The target is a 92-residue sequence from a DNA-directed DNA polymerase of Candidatus Thermokryptus mobilis. The site is a largely helical surface where hydrophobic side chains lie among polar and charged ones, and the binder is a 121-residue nanobody. Everything said here about structures and binding comes from computational prediction rather than measurement.

Target sequence: MILTMLTRYFTMLWKLYELKKVESDPKKLANSLQISQYHIKEYLYHLSKFKEAEIKNAFKYLIEADELIKTSPVDEKVVLSQMIYKIIAGGV

Starting nanobody: QVQLQESGGGLVQAGGSLRLSCAASRSLSRVLFLNWYRQPPGMQRELVATIVIFGLTDYADSVKGRFTISRDRARNTVYLQMNSLKPEDTGVYYCNANLYSEPGGGIYDYWGQGTQVTVSS

Here is the predicted structure of the unmutated complex.
């Protein structure tokens, strides 16, 4: 499901962002994140395309959508679509 | 701060069941992930089950159909129901939570101390 993929993607980017502050060895980074050596290089490349604020905004939009769905009689499909748009199109 | 406390581990024969609990010291809000990991003897820690934002769940292939992760918000507790246990499921099981933090907008990563699960043949 695209929602799980988006959440894992940005969570992985953030975890990598934080780990890089204290670890520079890609092998150790990959082990800490429990991913392959080939995938860590891909994540490092993707991380280089984002500012800290953009990653944080993605989480903000995820959490805001979750809270709105839980607390309001809203169309979940519309809320999630707008959230995805904000993360993918508006955040770049 | 959140403290996570696992319980429910123990010794069980193959084919048996256990239910692990992870009690949080306070209500968990703004959850991105609630995870169960396990570390088999002499091996790396591995993700077993997860509850993702919006209530979605996911499992490692090795446990699909046998394990179920769930959450009781009123009790501030995350569960792992483990059925049809195998000796390969032996290890220390850790509870983990990734929460979005409003001050600063970061992610907080909390871990429990682990509970031992031993499955005898």
């Amino acid at each position: 499901m695209i929602l799980t993929m988006l959440t894992r993607y940005f969570t992985m980017l953030w975890k990598l962002y934080e780990l890089k502050k204290v670890e520079s060895d890609p092998k150790k980074l990959a082990n800490s994140l429990q991913i392959s050596q080939y995938h860590i290089k891909e994540y490092l490349y993707h991380l280089s395309k984002f500012k800290e604020a953009e990653i944080k905004n993605a989480f903000k939009y995820l959490i805001e959508a979750d809270e709105l769905i839980k607390t309001s009689p809203v169309d979940e499909k519309v809320v999630l679509s707008q959230m995805i748009y904000k993360i993918i199109a508006g955040g770049v | 701060q959140v403290q996570l406390q696992e319980s429910g581990g123990g010794l069980v024969q193959a084919g048996g069941s256990l239910r692990l609990s992870c009690a949080a010291s306070r209500s968990l809000s703004r959850v991105l992930f609630l995870n169960w990991y396990r570390q088999p003897p002499g091996m790396q820690r591995e993700l077993v089950a997860t509850i993702v934002i919006f209530g979605l769940t996911d499992y490692a292939d090795s446990v699909k159909g046998r394990f179920t992760i769930s959450r009781d918000r009123a009790r501030n507790t995350v569960y792992l129901q483990m059925n049809s246990l195998k000796p390969e499921d032996t290890g220390v099981y850790y509870c983990n939570a990734n929460l979005y933090s409003e001050p600063g907008g970061g992610i907080y990563d909390y871990w429990g101390q682990g509970t031992q699960v031993t499955v005898s043949s």

Residues are numbered sequentially along each chain, not by an antibody scheme. Each design mutates the parent sequence, meaning the best one so far, and is compared with it.

## Design 1: G106A

G106A adds a methyl group to the binder's Gly106, a CDR3 residue that only grazes the target's Trp14. The variant shows much poorer predicted binding. It has no reliable pose, so there are no new contacts to inspect. Glycine allows backbone angles that other residues resist, and the loop may need that freedom here.

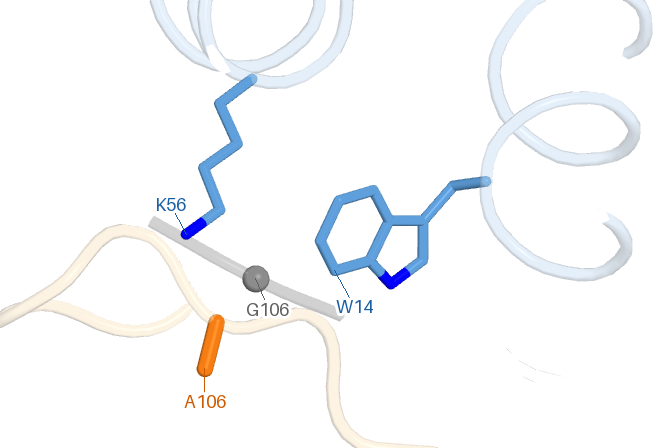
G106A laid onto the parent's pose near Trp14 and Lys56, with the old residue gray, the new one orange and target residues blue. In every panel, a dashed line is a polar contact in that particular model; only those that persist from model to model count as bonds in the text.

## Design 2: V52S

The binder's Val52, in CDR2, rests against the target's Thr4 and Thr7. With V52S, the binder is a far weaker predicted hit than the parent sequence. Its placement on the target becomes uncertain. Serine is smaller and more polar than valine, and in these surroundings it may not make up for the lost packing.

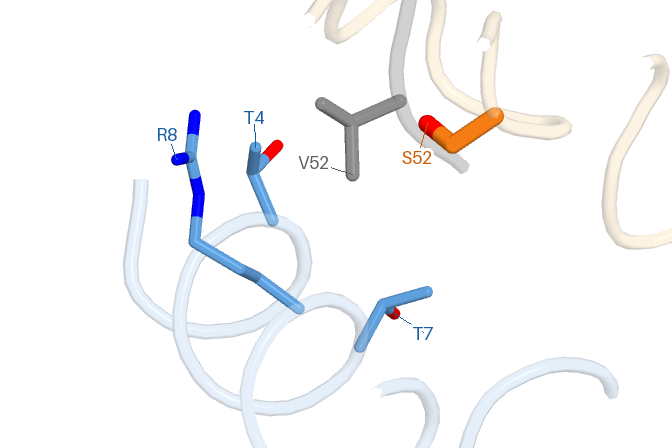
V52S with the target's Thr4, Thr7 and Arg8.

## Design 3: F54W

F54W enlarges the binder's Phe54, a CDR2 residue nestled among the target's Leu3, Leu62, Ala65, Asp66, Ile69, Leu80 and Met83. In this mutant, predicted target binding is diminished. No dependable pose emerges. One reading is that the larger ring does not settle into this mostly hydrophobic pocket with the loop as it stands.

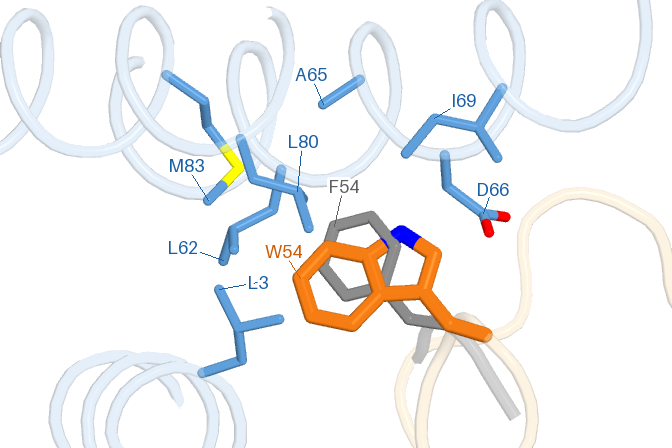
F54W laid onto the parent's pose among Leu3, Leu62, Ala65, Asp66, Ile69, Leu80 and Met83 of the target.

## Design 4: L32H and V52I

L32H replaces the CDR1 leucine lying against the target's Phe59 and Ile63, while V52I lengthens the valine beside Thr4 and Thr7. Carrying both, the binder is predicted to bind far worse than the parent sequence. The complex is unresolved. A polar histidine may suit the hydrophobic patch poorly, or isoleucine may crowd the threonines; the two effects cannot be separated.

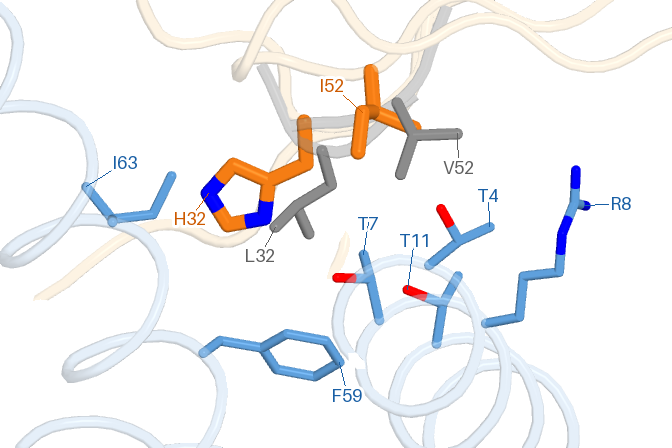
L32H and V52I laid onto the parent's pose, with the target's Thr4, Thr7, Arg8, Thr11, Phe59 and Ile63.

## Design 5: G104K and G105N

G104K and G105N change adjacent CDR3 glycines. Gly104 hydrogen-bonds through its backbone to the target's Lys56, which Gly105 only brushes. The pair renders the binder much less sticky toward the target in the prediction. No clear binding arrangement remains. Either side chain could distort the turn, and the added lysine could also be repelled by Lys56.

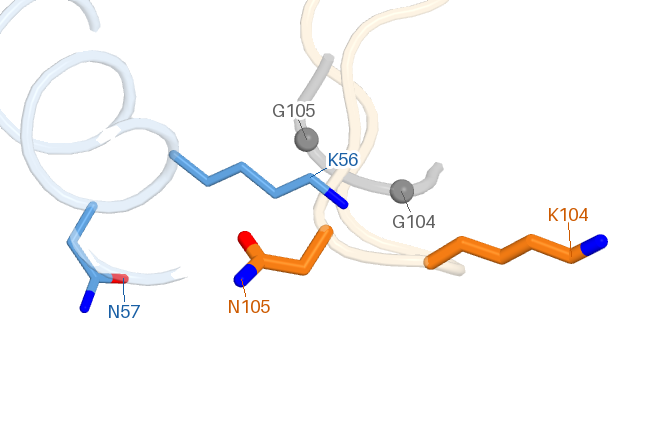
G104K and G105N with the target's Lys56 and Asn57.

## Design 6: V52E and I107W

V52E puts a negative charge where valine meets the target's Thr4 and Thr7. I107W enlarges the CDR3 isoleucine that sits against Thr11, Trp14 and Phe59. When introduced together, they severely impair predicted binding. Without a trustworthy pose, both a partly buried charge and an oversized ring remain possible causes.

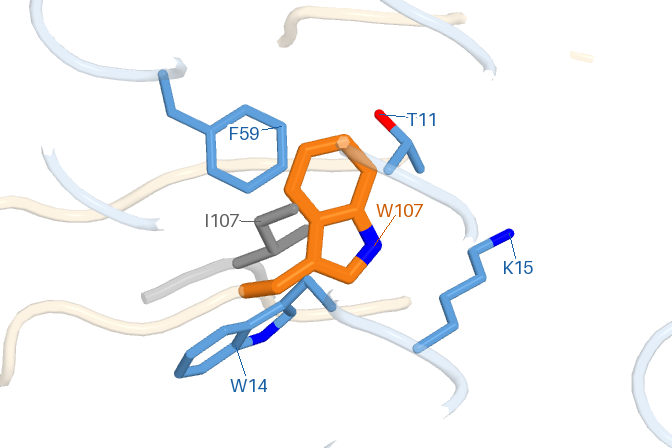
I107W laid onto the parent's pose, with the target's Thr11, Trp14, Lys15 and Phe59.

## Design 7: R30F and G105T

R30F replaces the CDR1 arginine that leans on the target's Ile63, and G105T alters the glycine at the edge of Lys56. This variant shows much poorer modelled binding. Its position on the target is ill-defined. Phenylalanine removes a positive charge near the target's acidic Glu67, and branched threonine restricts the CDR3 backbone, so either could be responsible.

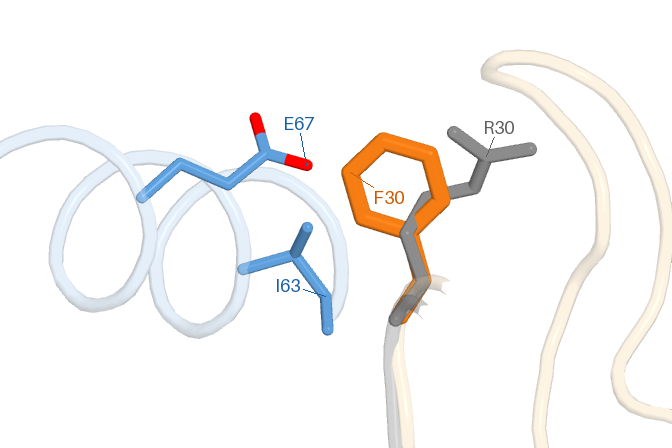
R30F laid onto the parent's pose beside the target's Ile63 and Glu67.

## Design 8: L32N and I107V

L32N makes the binder's contact with Phe59 and Ile63 polar, while I107V shortens the side chain touching the target's Thr11, Trp14 and Phe59. The binder with both is a weaker predicted hit than the parent sequence. It lacks a convincing pose. Both mutations remove nonpolar surface around Phe59, and this design alone cannot tell which matters.

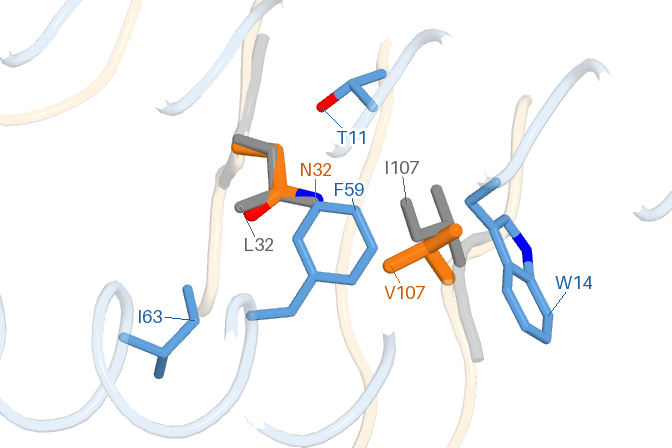
L32N and I107V laid onto the parent's pose, with the target's Thr11, Trp14, Phe59 and Ile63.

## Design 9: G106H

G106H places an imidazole ring at the binder's Gly106, which has only a glancing contact with the target's Trp14. Predicted target binding is greatly diminished in this mutant. The model cannot place it with confidence. Since small alanine and larger histidine both fare badly, the loop probably depends on glycine itself.

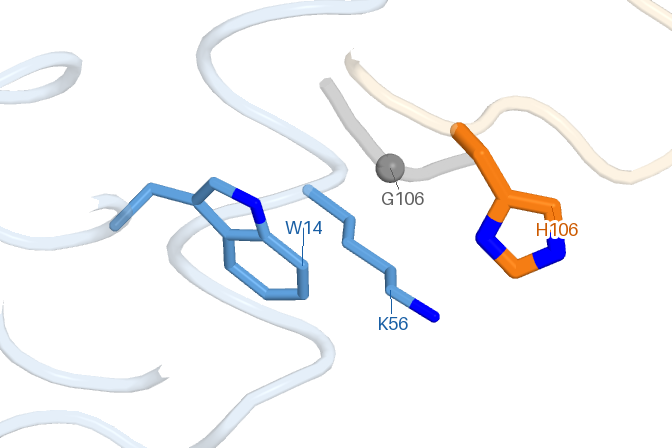
G106H laid onto the parent's pose near the target's Trp14 and Lys56.

## Design 10: F54I and G106T

F54I exchanges the ring in the target's Leu3, Leu62 and Met83 pocket for a branched chain, and G106T replaces the glycine near Trp14. Carrying these, the binder is expected to bind far worse than the parent sequence. No stable pose is found. Losing Gly106 could explain this by itself, so the design says little about isoleucine at position 54.

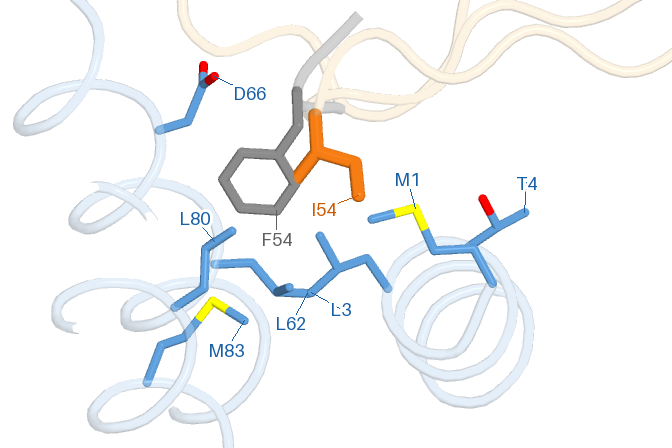
F54I laid onto the parent's pose, with the target's Met1, Leu3, Thr4, Leu62, Asp66, Leu80 and Met83.

## Design 11: I107Q

I107Q puts an amide in place of the isoleucine contacting the target's Thr11, Trp14 and Phe59. It makes the binder far less sticky in the model. The pose becomes unreliable, plausibly because a polar group gives up water here without gaining a good partner between the aromatic rings.

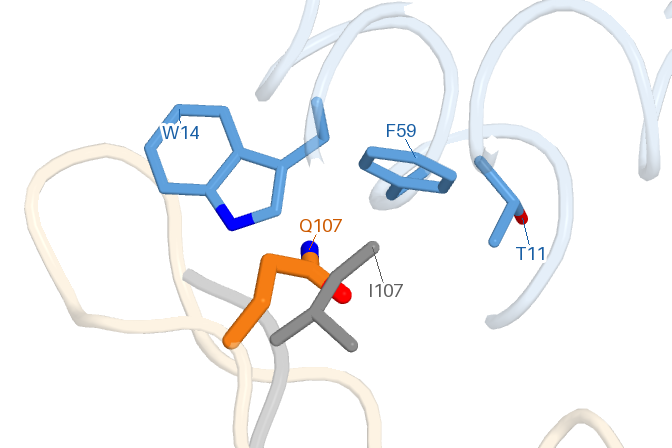
I107Q laid onto the parent's pose, with the target's Thr11, Trp14 and Phe59.

## Design 12: I107V

I107V, now on its own, trims one carbon from the same isoleucine against the target's Thr11, Trp14 and Phe59. When introduced into this binder, it improves predicted binding. Val107 keeps Trp14 and Phe59 and lets go of Thr11, suggesting that a compact hydrophobic group fits more comfortably. The result also points to L32N as the liability in design 8. I107V is carried forward into the new parent sequence.

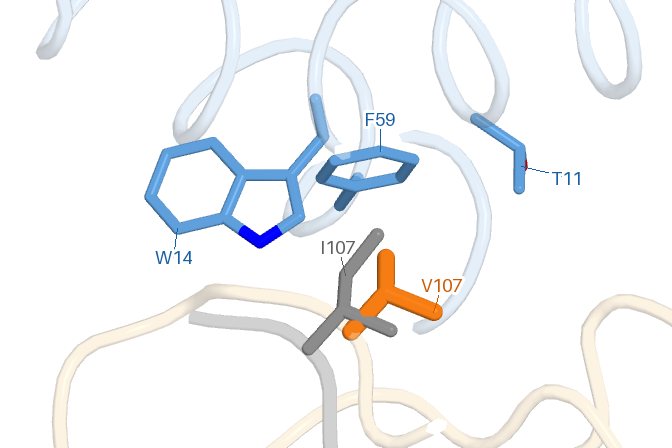
I107V with the target's Thr11, Trp14 and Phe59.

## Design 13: Y100L

The binder's Tyr100, in CDR3, covers the target's Phe59 and Ile63. The Y100L variant shows much poorer computed binding. It yields no credible complex. Leucine is hydrophobic too, so the patch may need the reach and flat face of an aromatic ring.

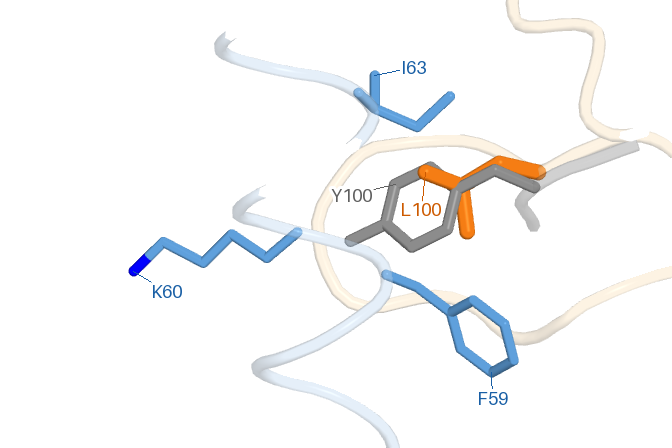
Y100L laid onto the parent's pose, with the target's Phe59, Lys60 and Ile63.

## Design 14: F54L

F54L shrinks the binder's Phe54, which contacts the target's Leu3, Leu62, Leu80, Met83 and their neighbours. This binder is a far weaker predicted hit than the parent sequence. Its pose is in doubt. With no second mutation involved, the likely explanation is that leucine fills too little of the pocket.

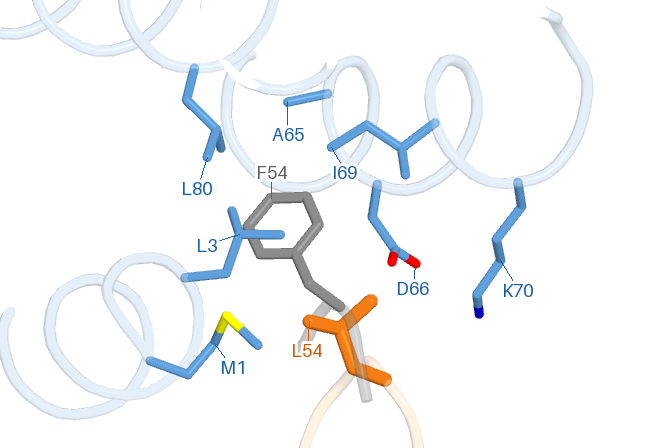
F54L with the target's Met1, Leu3, Ala65, Asp66, Ile69, Lys70 and Leu80.

## Design 15: T50D and V52S

T50D adds an acid at a CDR2 threonine that just reaches the target's Arg8, and V52S replaces the valine against Thr4 and Thr7. In the double mutant, predicted target binding is diminished.

Asp50 forms a salt bridge with Arg8, Ser52 hydrogen-bonds to Thr4, and the Val107 backbone bonds to Trp14. The binder's Phe33 and Leu56 gain contact with Thr4, but Phe33 loses Thr11, and Ile53 loses Thr7 and Leu62. The new bonds may not repay the lost packing and the cost of stripping water from aspartate. A salt bridge does not guarantee a better design.

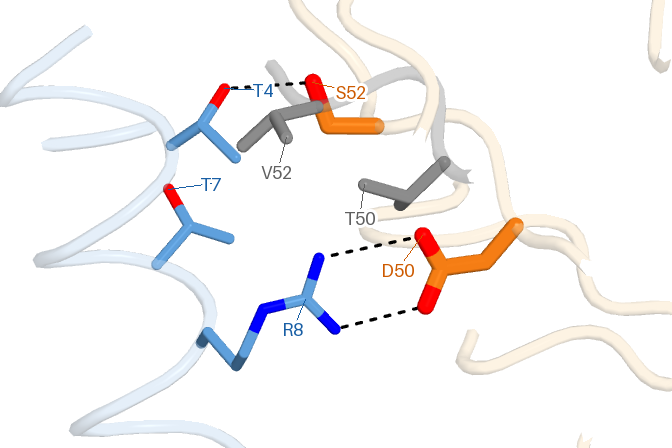
T50D and V52S with the target's Thr4, Thr7 and Arg8.

## Design 16: V107F

V107F puts an aromatic ring at the valine touching the target's Trp14 and Phe59. Carrying it, the binder is predicted to bind much worse than the parent sequence. No pose is well supported. Given that valine also outperforms isoleucine, this space probably has little room for bulk.

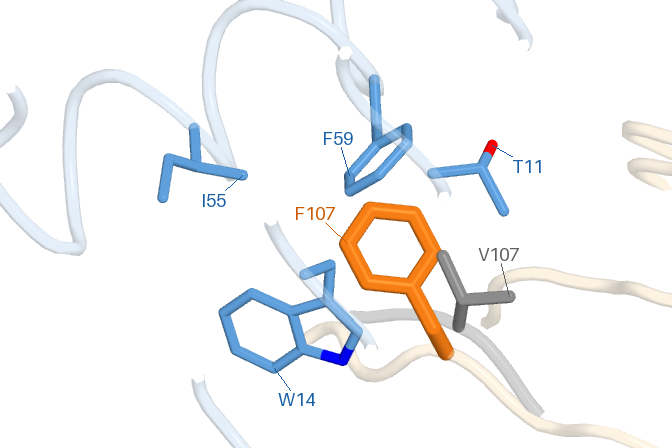
V107F laid onto the parent's pose, with the target's Thr11, Trp14, Ile55 and Phe59.

## Design 17: V52S and L56N

V52S again replaces the valine against the target's Thr4 and Thr7, and L56N changes the CDR2 leucine resting on Leu3. Together they render the binder stickier toward the target in the prediction.

Ser52 and Asn56 both touch and hydrogen-bond to Thr4, and Asn56 and Phe54 reach the target's Met1. The Val107 backbone bonds to Trp14. Phe33 and Ile53 lose the same contacts as in design 15, so those losses alone cannot explain that result. Two small polar residues may work jointly around the threonine hydroxyl, although L56N is never tested alone. Both mutations join I107V in the parent sequence.

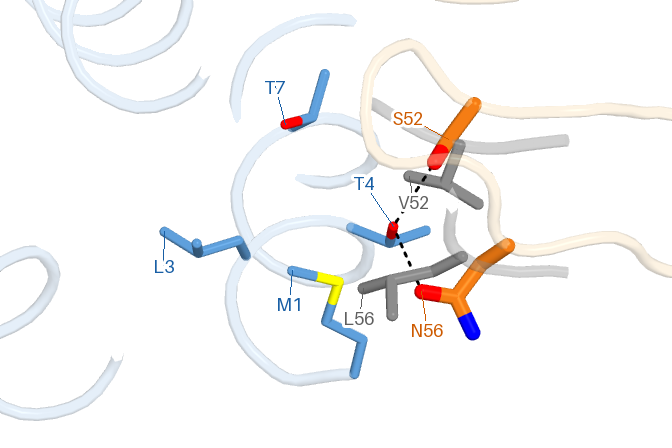
V52S and L56N with the target's Met1, Leu3, Thr4 and Thr7.

## Design 18: S29D

S29D places a negative charge at a CDR1 serine that skims the target's Ile63. When introduced into this binder, it impairs predicted binding.

Asp29 makes no lasting target contact. Phe54 gains Thr4 and Val107 packs against Trp14, but Leu32 loses Ile63, Ile53 loses Asp66, and Phe54 loses Ile69. The effect appears indirect, perhaps a shift away from the helix bearing the target's acidic Asp66 and Glu67.

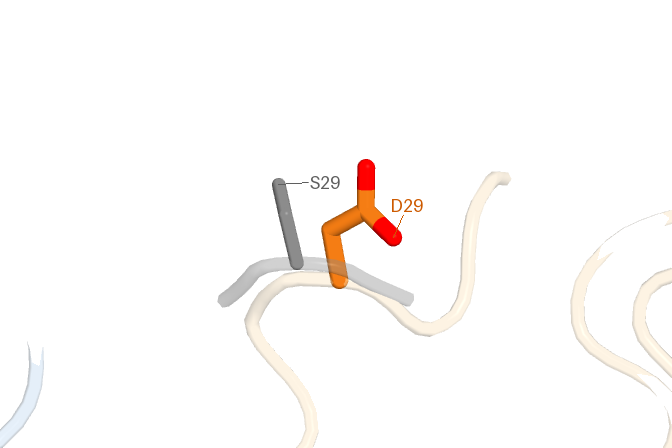
S29D, with no target residue close enough to be drawn.

## Design 19: F54W

F54W is applied to the current parent sequence, where Phe54 contacts the target's Met1, Leu3, Leu62, Ala65, Asp66 and Ile69. The variant shows better predicted binding.

Trp54 lies against Leu3, Thr4, Leu62, Asp66, Leu80 and Met83, with modelled hydrogen bonds to Thr7 and the Leu3 backbone. Tryptophan offers both a broad hydrophobic face and a polar NH group. The same mutation lowers predicted binding in design 3, so the intervening changes probably position the loop to accommodate it. F54W is kept.

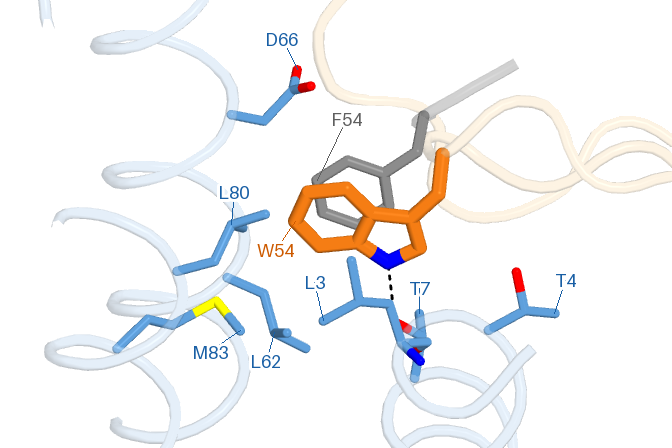
F54W with the target's Leu3, Thr4, Thr7, Leu62, Asp66, Leu80 and Met83.

## What the target wants from a binder

The best design is design 19, which carries V52S, F54W, L56N and I107V. Its predicted binding is far better than the starting nanobody's, and its interface is modelled with confidence.

Final sequence: QVQLQESGGGLVQAGGSLRLSCAASRSLSRVLFLNWYRQPPGMQRELVATISIWGNTDYADSVKGRFTISRDRARNTVYLQMNSLKPEDTGVYYCNANLYSEPGGGVYDYWGQGTQVTVSS

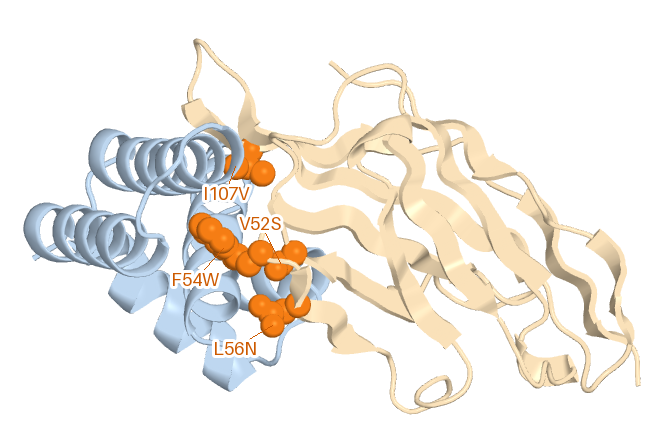
The final complex, with the target pale blue, the binder pale orange and the side chains that differ from the start as orange spheres.

The predictions favor an aromatic residue at binder position 54, in the pocket formed by the target's Leu3, Leu62, Leu80 and Met83. Tryptophan is preferred once Ser52, Asn56 and Val107 are present. The small polar residues at 52 and 56 are favored as a pair, bonding to the target's Thr4 while the binder's Phe33 packs alongside.

On the target's Phe59 and Ile63 patch, the predictions favor hydrophobic Leu32 and aromatic Tyr100, with a compact valine at binder position 107 between Phe59 and Trp14. The final model also has salt bridges from the binder's Arg30 to Glu67 and from its Asp109 to Lys15, though neither is tested in isolation.

The predictions argue against replacing the CDR3 glycines, especially Gly106, against bulky or polar residues at 107, and against leucine at 54 or 100. They also disfavor polar residues at 32 and aspartate at 29. Because a mutation's effect can depend on the rest of the sequence, one that fares poorly may deserve another test after its neighbours change.